Substitutions in a minibinder against a bacterial YCII-related domain protein

The starting design was a 70-residue minibinder that laid its first and third helices against a bacterial YCII-related domain-containing protein.

Target sequence: MQFMLQYYYDPTTQPAEDSPEAACEFQEWMARAKAMAEAGVSVAGAPLLPPETATTIRKTRGSFTTTDGPFAETKEVLGGFDLIEVADLDAALEWARNVPGDSGTVEVRPVMNLDDLG

Starting binder sequence: MAERSVEEEAQEKLRRFRRQLRPLLEAQERGEPIKVSDELLELFPGATEADIRIYVKAYAFWRARRIRPQ

Here is the predicted structure of the unmutated complex.
């Protein structure tokens, strides 16, 4: 089964780049990335550029507006994603729980199986 | 020689990794092939070139929370 993992973070709570906490977090990112590759669960994934680089199109009743930035202002911003192939939701939640950092949110959403449409 | 803490070792490894990664990113911006250096392999004993490419992606995830737009 495929799951989308979406990684959200609060930009006001991130440790300084040169801090010991940030360096330990990098070690955890490396360990997790290697574990995912060894388990063969990675389908796709990438970090996203900052939310200020986003462009939003809103369409309402046949017209639309274009705005800079994400579609909503939120305390936590979308920072990256992984699409994974695992047995079930419990397996996907295990990978979600081990995302590095002391804070943040991981949304785990099942991906529709399009074979049923075909 | 003084024993380093786990945190100090992590900081030193991150500094060395970033230093070695900079030329690779610059080569990529010029459209040149990325080559994993011997220095990168030495930072991770027993690592293959494939492992190093995994760690570069991990670095990108780590850094994304810290990049400010220019």
């Amino acid at each position: 089964m495929q799951f989308m993992l979406q990684y959200y973070y609060d930009p006001t709570t991130q440790p300084a780049e040169d801090s010991p906490e940030a360096a330990c977090e990098f070690q955890e990112w490396m360990a997790r990335a290697k574990a995912m590759a060894e388990a063969g669960v990675s389908v796709a994934g990438a970090p996203l550029l900052p939310p200020e680089t986003a462009t939003t199109i809103r369409k309402t009743r046949g017209s639309f507006t274009t705005t800079d930035g994400p579609f909503a202002e939120t305390k936590e911003v979308l920072g990256g994603f992984d699409l994974i192939e695992v047995a079930d939701l419990d397996a996907a939640l295990e990978w979600a729980r081990n995302v590095p950092g002391d804070s943040g949110t991981v949304e785990v959403r099942p991906v529709m199986n399009l074979d049923d449409l075909g | 020689m003084a024993e380093r803490s786990v945190e100090e070792e992590a900081q030193e490894k991150l500094r060395r990794f970033r230093r070695q990664l900079r030329p690779l990113l610059e080569a990529q911006e010029r459209g040149e092939p990325i080559k994993v250096s011997d220095e990168l392999l030495e930072l991770f004993p027993g690592a293959t070139e494939a492992d190093i490419r995994i760690y570069v992606k991990a670095y990108a995830f780590w850094r994304a929370r810290r990049i400010r737009p220019q």

The binder's third helix supplied most of the interface. Its F61 sat among target Y7, W29, A46 and P47, while its W62 lay along the target helix bearing A22, E25, F26 and W29. The first helix covered target P20, A23 and F26, and salt bridges to target E17, E25 and K34 bordered this largely nonpolar patch. All structures and outcomes here were computed by prediction rather than measured, and real binding may differ. Each step altered the incumbent, the best design so far, and was carried forward only if it improved on it.

1. Y59→F/F61→L, both in the third helix, gave a large predicted loss. Binder Y59 had rested against target F26, and F61 had filled the hollow between target W29 and P47. The variant could not be placed reliably, so its contacts were unknown. Leucine is hydrophobic but smaller than phenylalanine and lacks its flat face, which may have suited an aromatic-lined site poorly.

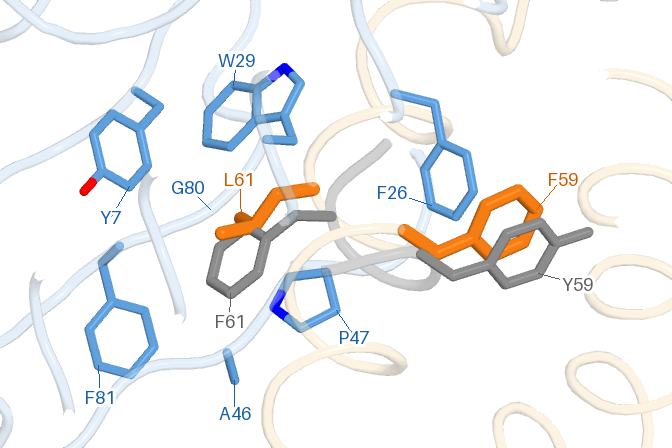
Binder F61→L and Y59→F near target Y7, F26, W29 and P47, with old side chains in gray, new ones in orange and target residues in blue. Only one of the repeated predictions is pictured each time, with dashes for its possible hydrogen bonds; the text counts only contacts that most of the models share.

2. F61→N/R65→Q produced a large predicted loss and left no dependable pose. Binder R65 had touched target Y9 and Q14 and formed a salt bridge with E25. Glutamine gave up that charge, while asparagine offered a polar amide to the nonpolar site of binder F61. Either change could have been responsible.

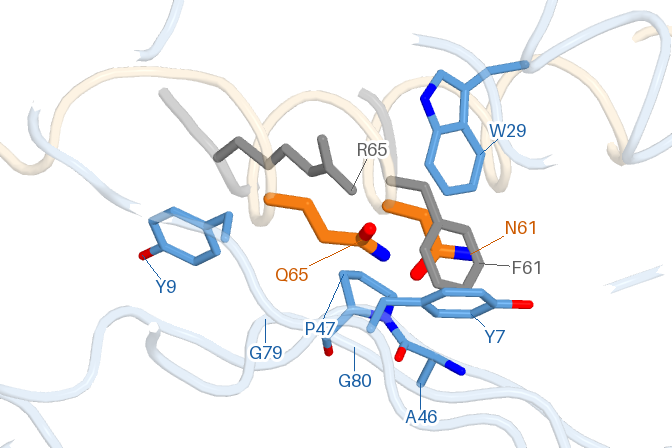
Binder R65→Q and F61→N with target Y7, Y9, W29 and P47.

3. With K57→T/F61→I, the predicted loss was large. Binder K57 had donated a hydrogen bond to the backbone of target G45, near the contacts of the binder's F61 ring, but the new arrangement was uncertain. Threonine and isoleucine both branch close to the backbone, so they may have weakened the third helix as well as fitting the target less closely.

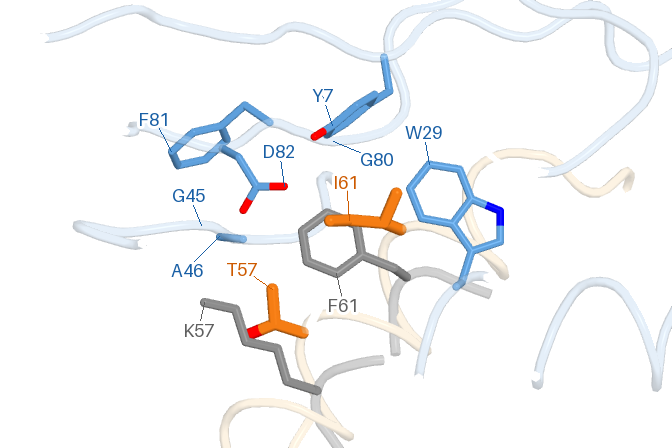
Binder F61→I and K57→T beside target Y7, W29, G45 and D82.

4. Q11→K/R66→T led to a predicted loss. In the first helix, binder Q11 had hydrogen-bonded to the backbone of target D18 and lain against P20 and A23, whereas lysine only grazed D18 and A23. In the loop after the third helix, threonine kept little of R66's contact with target E17 and lost the salt bridge to E25. Binder R65 also left target Q14, and binder I67 left target P50, suggesting a general loosening at this end.

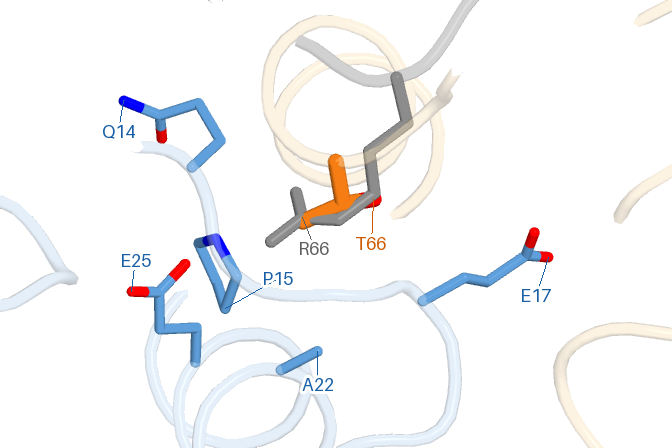
Binder R66→T among target P15, E17, A22 and E25.

5. I54→V/A58→K incurred a large predicted loss, with no trustworthy placement on the target. These residues lay a turn apart in the third helix, I54 against target A33 and A37, and A58 against target W29 and M30. A long, charged lysine probably could not be accommodated where a methyl group had sat, although the shorter valine may also have reduced packing.

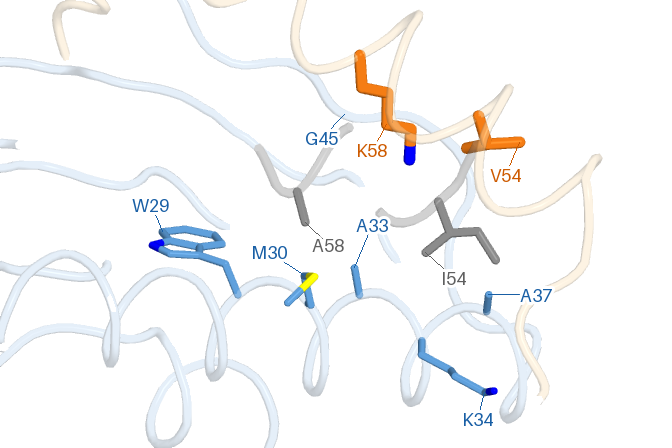
Binder A58→K and I54→V, laid onto the earlier design's pose, with target W29, M30, A33 and A37.

6. Y59→F/F61→M resulted in a predicted loss. Binder F59 still met target F26, and M61 retained target Y7, W29, A46 and P47. Binder K57 exchanged its hydrogen bond to target G45 for a salt bridge with D82. Since this variant differed from that of step 1 only at position 61, methionine was better tolerated there than leucine, perhaps because its longer, flexible chain could follow the space left by the ring.

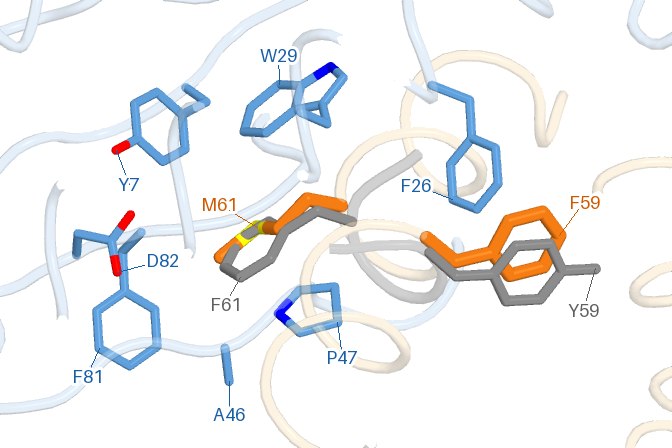
Binder F61→M and Y59→F with target Y7, F26, W29, P47 and D82.

7. For Y59→P/R65→K, a large loss was predicted, and the binding mode was unresolved. The original residues had engaged target F26 and E25, respectively, among other contacts. Lysine preserved the positive charge, but proline removed an aromatic ring and a backbone hydrogen-bond donor from the middle of the third helix. Distortion of that helix was a plausible cause, though it was not tested separately.

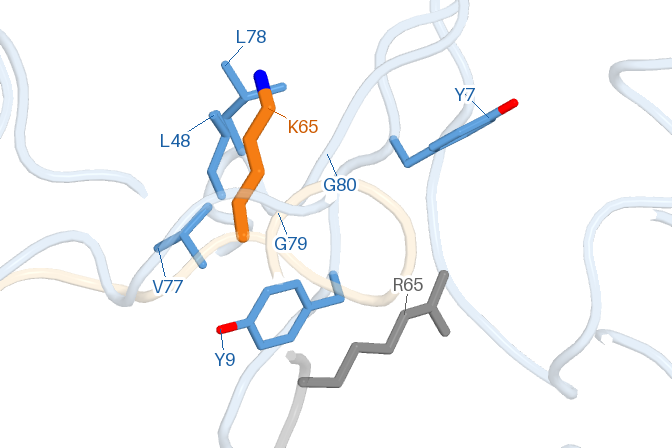
Binder R65→K, laid onto the earlier design's pose, near target Y7, Y9 and L48.

8. Q11→M/Y59→V brought a large predicted loss. No convincing complex emerged, so any explanation rested on the old contacts. Methionine could not reproduce the side-chain hydrogen bond from binder Q11 to the backbone of target D18, and valine was probably too short to replace binder Y59 against target F26.

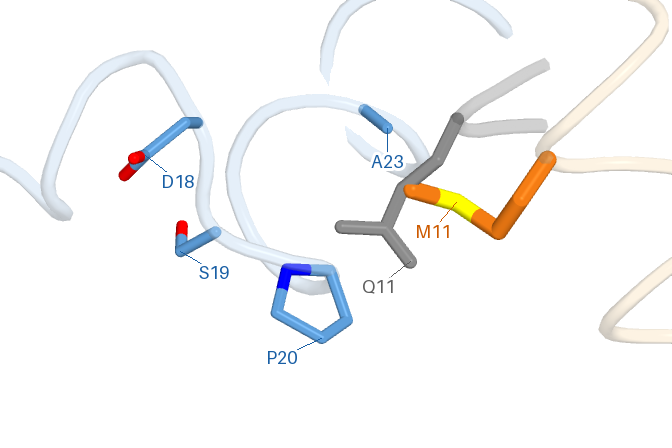
Binder Q11→M, overlaid on the earlier design's pose, with target D18, S19, P20 and A23.

9. D51→N/A64→S registered a large predicted loss and could not be positioned with confidence. Near opposite ends of the third helix, binder D51 had paired with target K34, and binder A64 had rested on target P47. Both substitutions roughly preserved size, which suggested that the lost charge, the hydroxyl added at a nonpolar contact, or both were to blame.

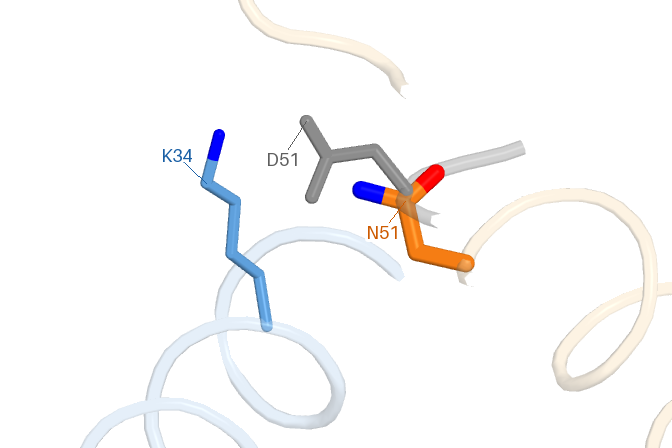
Binder D51→N, laid onto the earlier design's pose, beside target K34.

10. Y55→R/R65→Q yielded a large predicted loss, without a reliable pose. Binder Y55 had lain across target M30 and K34, where arginine would replace an aromatic surface with a positive charge close to that lysine. Repulsion there may have combined with removal of the salt bridge between binder R65 and target E25.

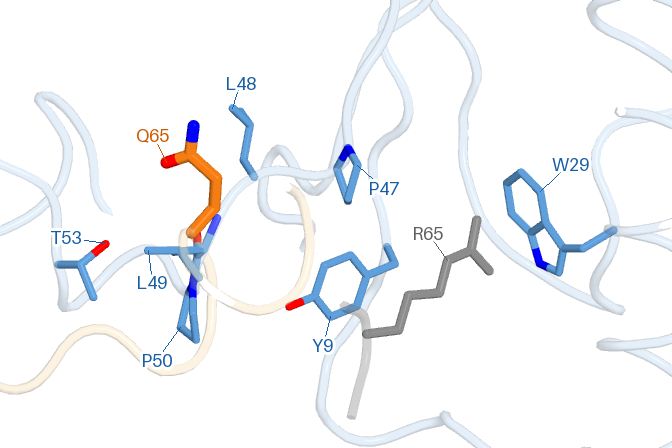
Binder R65→Q, overlaid on the earlier design's pose, with target Y9, W29, P47 and P50.

11. R18→A/K57→H gave a predicted gain and became the incumbent. In the first helix, alanine gave up R18's salt bridge to target E17 and made no lasting contact. Histidine only brushed target G45 and A46, where K57 had formed a hydrogen bond. Binder R65 also lost target Q14 and its salt bridge to E25. These losses did not explain the gain, but they indicated that some peripheral polar interactions were dispensable.

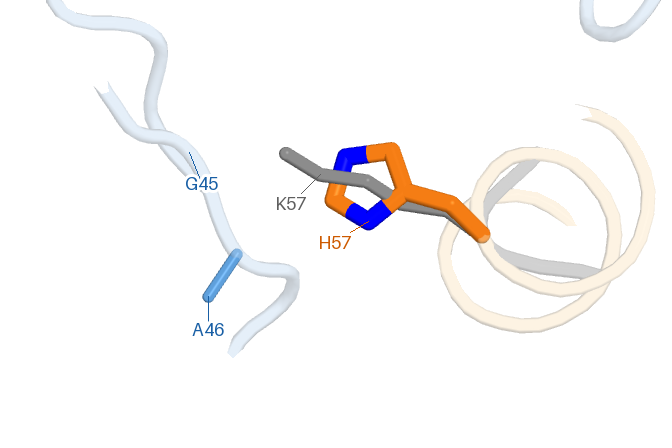
Binder K57→H next to target G45 and A46.

12. E7→L/K13→R, made on the new incumbent, produced a predicted loss. In the first helix, binder E7 had leaned on target P20, and binder K13 had just reached target Q27. Neither replacement kept a consistent contact. Losing the packing on target P20 may have mattered, as may the changed charge of the helix.

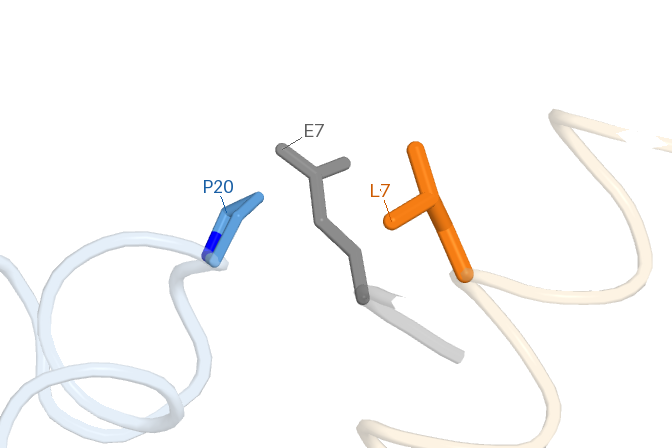
Binder E7→L beside target P20.

13. After A64→T/R66→P, the predicted loss was large and the placement uncertain. Threonine introduced a bulkier, branched side chain where binder A64 had fitted against target P47. Proline removed the arginine that had reached target E17 and E25, and it restricted the backbone just beyond the helix. Crowding, lost charge and altered loop geometry were all possible causes.

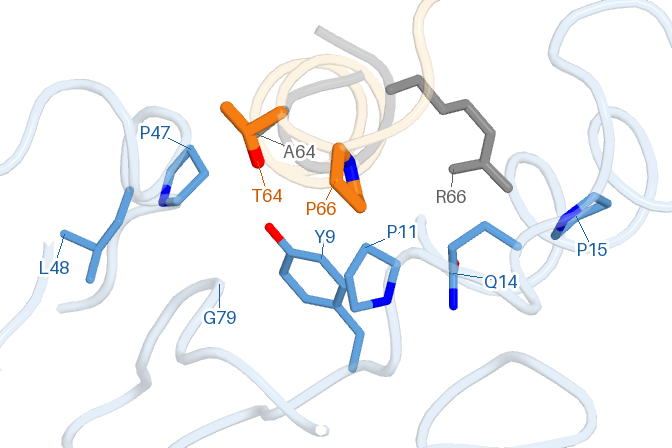
Binder R66→P and A64→T with target Y9, Q14, P15 and P47.

14. D51→W/R66→E led to a large predicted loss, and no credible pose was obtained. The substitutions removed the binder's partners for target K34 and E25 together. Glutamate would also have brought a negative charge toward the acidic target residues E17 and E25, probably turning attraction into repulsion.

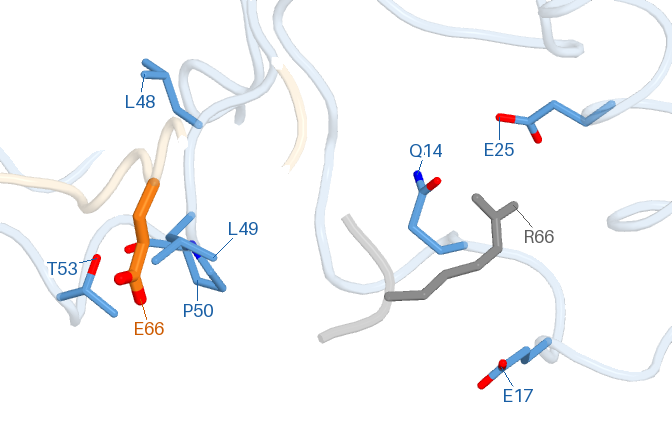
Binder R66→E, laid onto the earlier design's pose, with target Q14, E17, E25 and P50.

15. D51→N/F61→M came out as a large predicted loss. Binder N51 disengaged from target K34, while M61 kept most of the ring's neighbors, trading target G45 for F81. Binder H57 settled onto target A46, but binder I54, R63 and A64 lost contacts with target K34, E17 and P47, respectively. The loss exceeded that of step 6, which also carried M61, hinting that the charge of binder D51 mattered, although the variants differed elsewhere too.

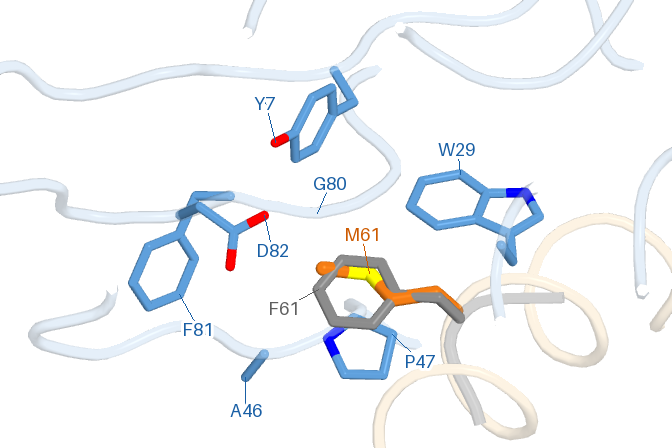
Binder F61→M among target Y7, W29, A46, P47 and F81.

16. With W62→F/R66→M came a predicted loss. Phenylalanine retained target A22, E25, F26 and W29, but lost E17 and, lacking the indole NH, the hydrogen bond to the backbone of A22. Methionine lay against target P15, E17 and A22 but could not form a salt bridge with E25. Binder R22 newly paired with target E17, and binder R65 bonded to target Q14 and E25, apparently without compensating in full.

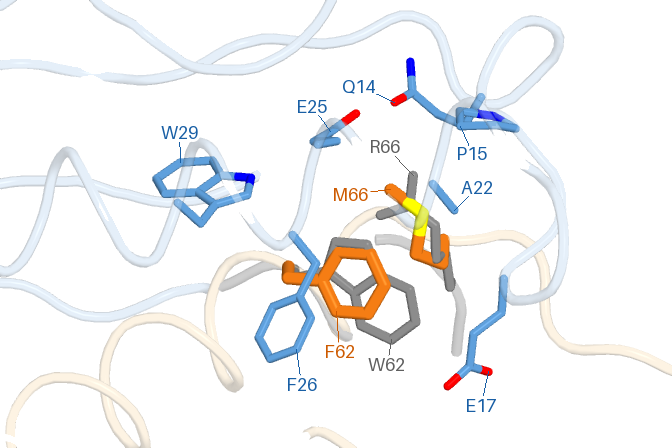
Binder W62→F and R66→M with target E17, A22, E25, F26 and W29.

17. D51→W/R66→V returned a large predicted loss, with no well-defined complex. As in step 14, the binder lost its salt-bridge partners for target K34 and E25, but position 66 was now neutral. Charge repulsion was therefore not needed for a loss of this size, and the missing pairs or the bulky tryptophan may have sufficed.

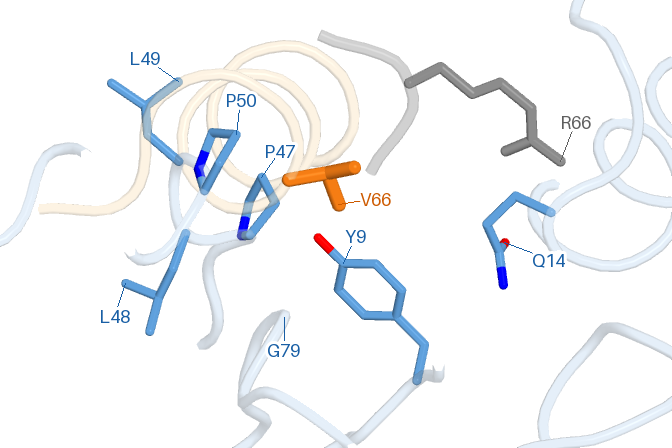
Binder R66→V, overlaid on the earlier design's pose, near target Y9, Q14, P47 and P50.

18. For Y55→Q/W62→S, the prediction was a large loss, and the binder found no reliable position. Binder Y55 had covered target M30 and K34, and binder W62 had spanned the target surface from E17 to W29. Replacing both rings with smaller polar groups presumably removed much of the buried nonpolar surface.

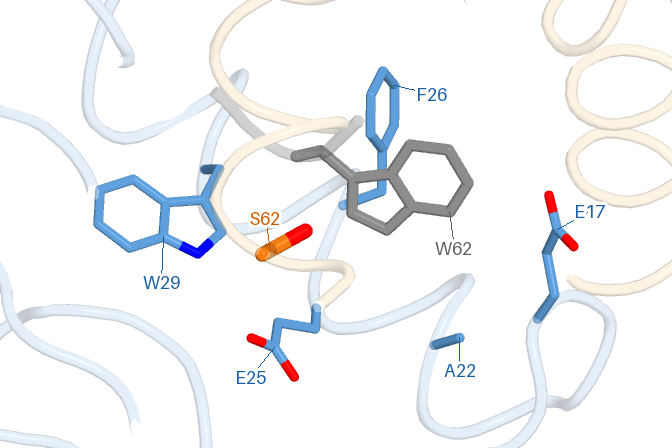
Binder W62→S facing target E17, A22, E25, F26 and W29.

19. I34→L/I67→P, both in loops, brought a predicted gain and replaced the incumbent. Binder position 34 had no persistent target contact before or after. Binder I67 had only skimmed target L49 and P50, whereas proline lay against a different target loop, at Q14, P15 and A16. Binder R66 gained a hydrogen bond to the backbone of target P15 and contact with A22, and binder R65 reached target W29. Binder Y55 and P69 released target K34 and E52, respectively. Proline may have steadied the tail in a favorable shape, although a contribution from L34 could not be excluded.

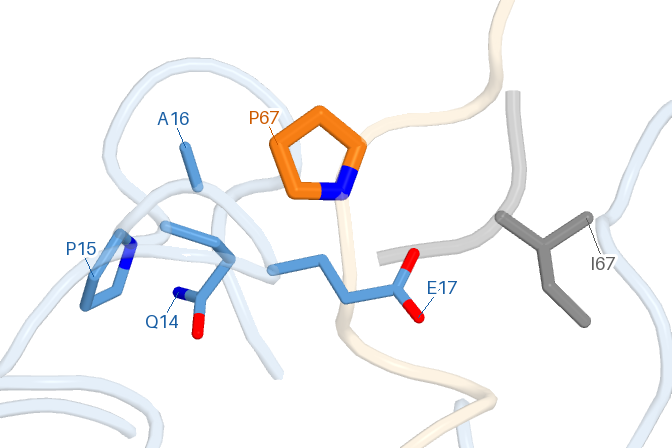
Binder I67→P, with the old binder laid onto the new pose, beside target Q14, P15, A16 and E17.

The best design overall was that of step 19, which carried R18→A/I34→L/K57→H/I67→P. It represented a large predicted gain over the start, and its interface was modelled with confidence.

Final binder sequence: MAERSVEEEAQEKLRRFARQLRPLLEAQERGEPLKVSDELLELFPGATEADIRIYVHAYAFWRARRPRPQ

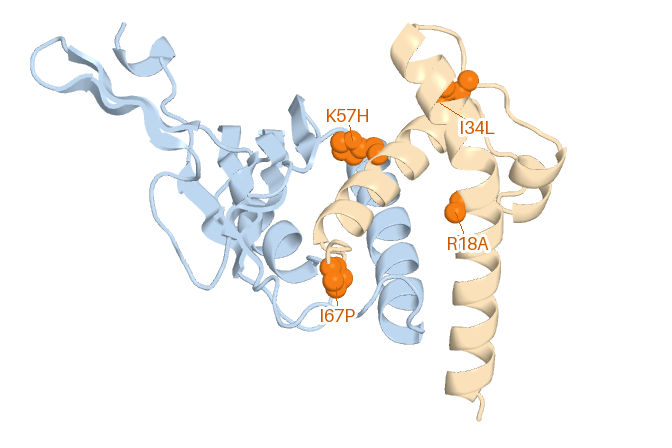
The whole final complex, with the target in pale blue, the binder in pale orange and side chains that differ from the start as orange spheres.

The predictions favored a binder whose third helix presented large aromatic side chains: F61 among target Y7, W29, A46 and P47, and W62 against target F26 and W29, with its hydrogen bond to A22. Around them, they favored binder Y55 and Y59 on target M30 and F26, small alanines at binder positions 58 and 64, and complementary charges from binder D51 to target K34 and binder R66 to target E25. The preferred designs also kept binder E7 and Q11 near target P20, and the best set binder P67 against the target's Q14–A16 loop. Binder positions 18 and 57 did not need long basic side chains. Because substitutions always came in pairs, these assignments remained largely inferences. The changes to avoid, on the same evidence, were shrinking the central aromatics or making them polar, placing proline within the third helix, enlarging its contacting alanines, and removing the charges at binder positions 51 and 66.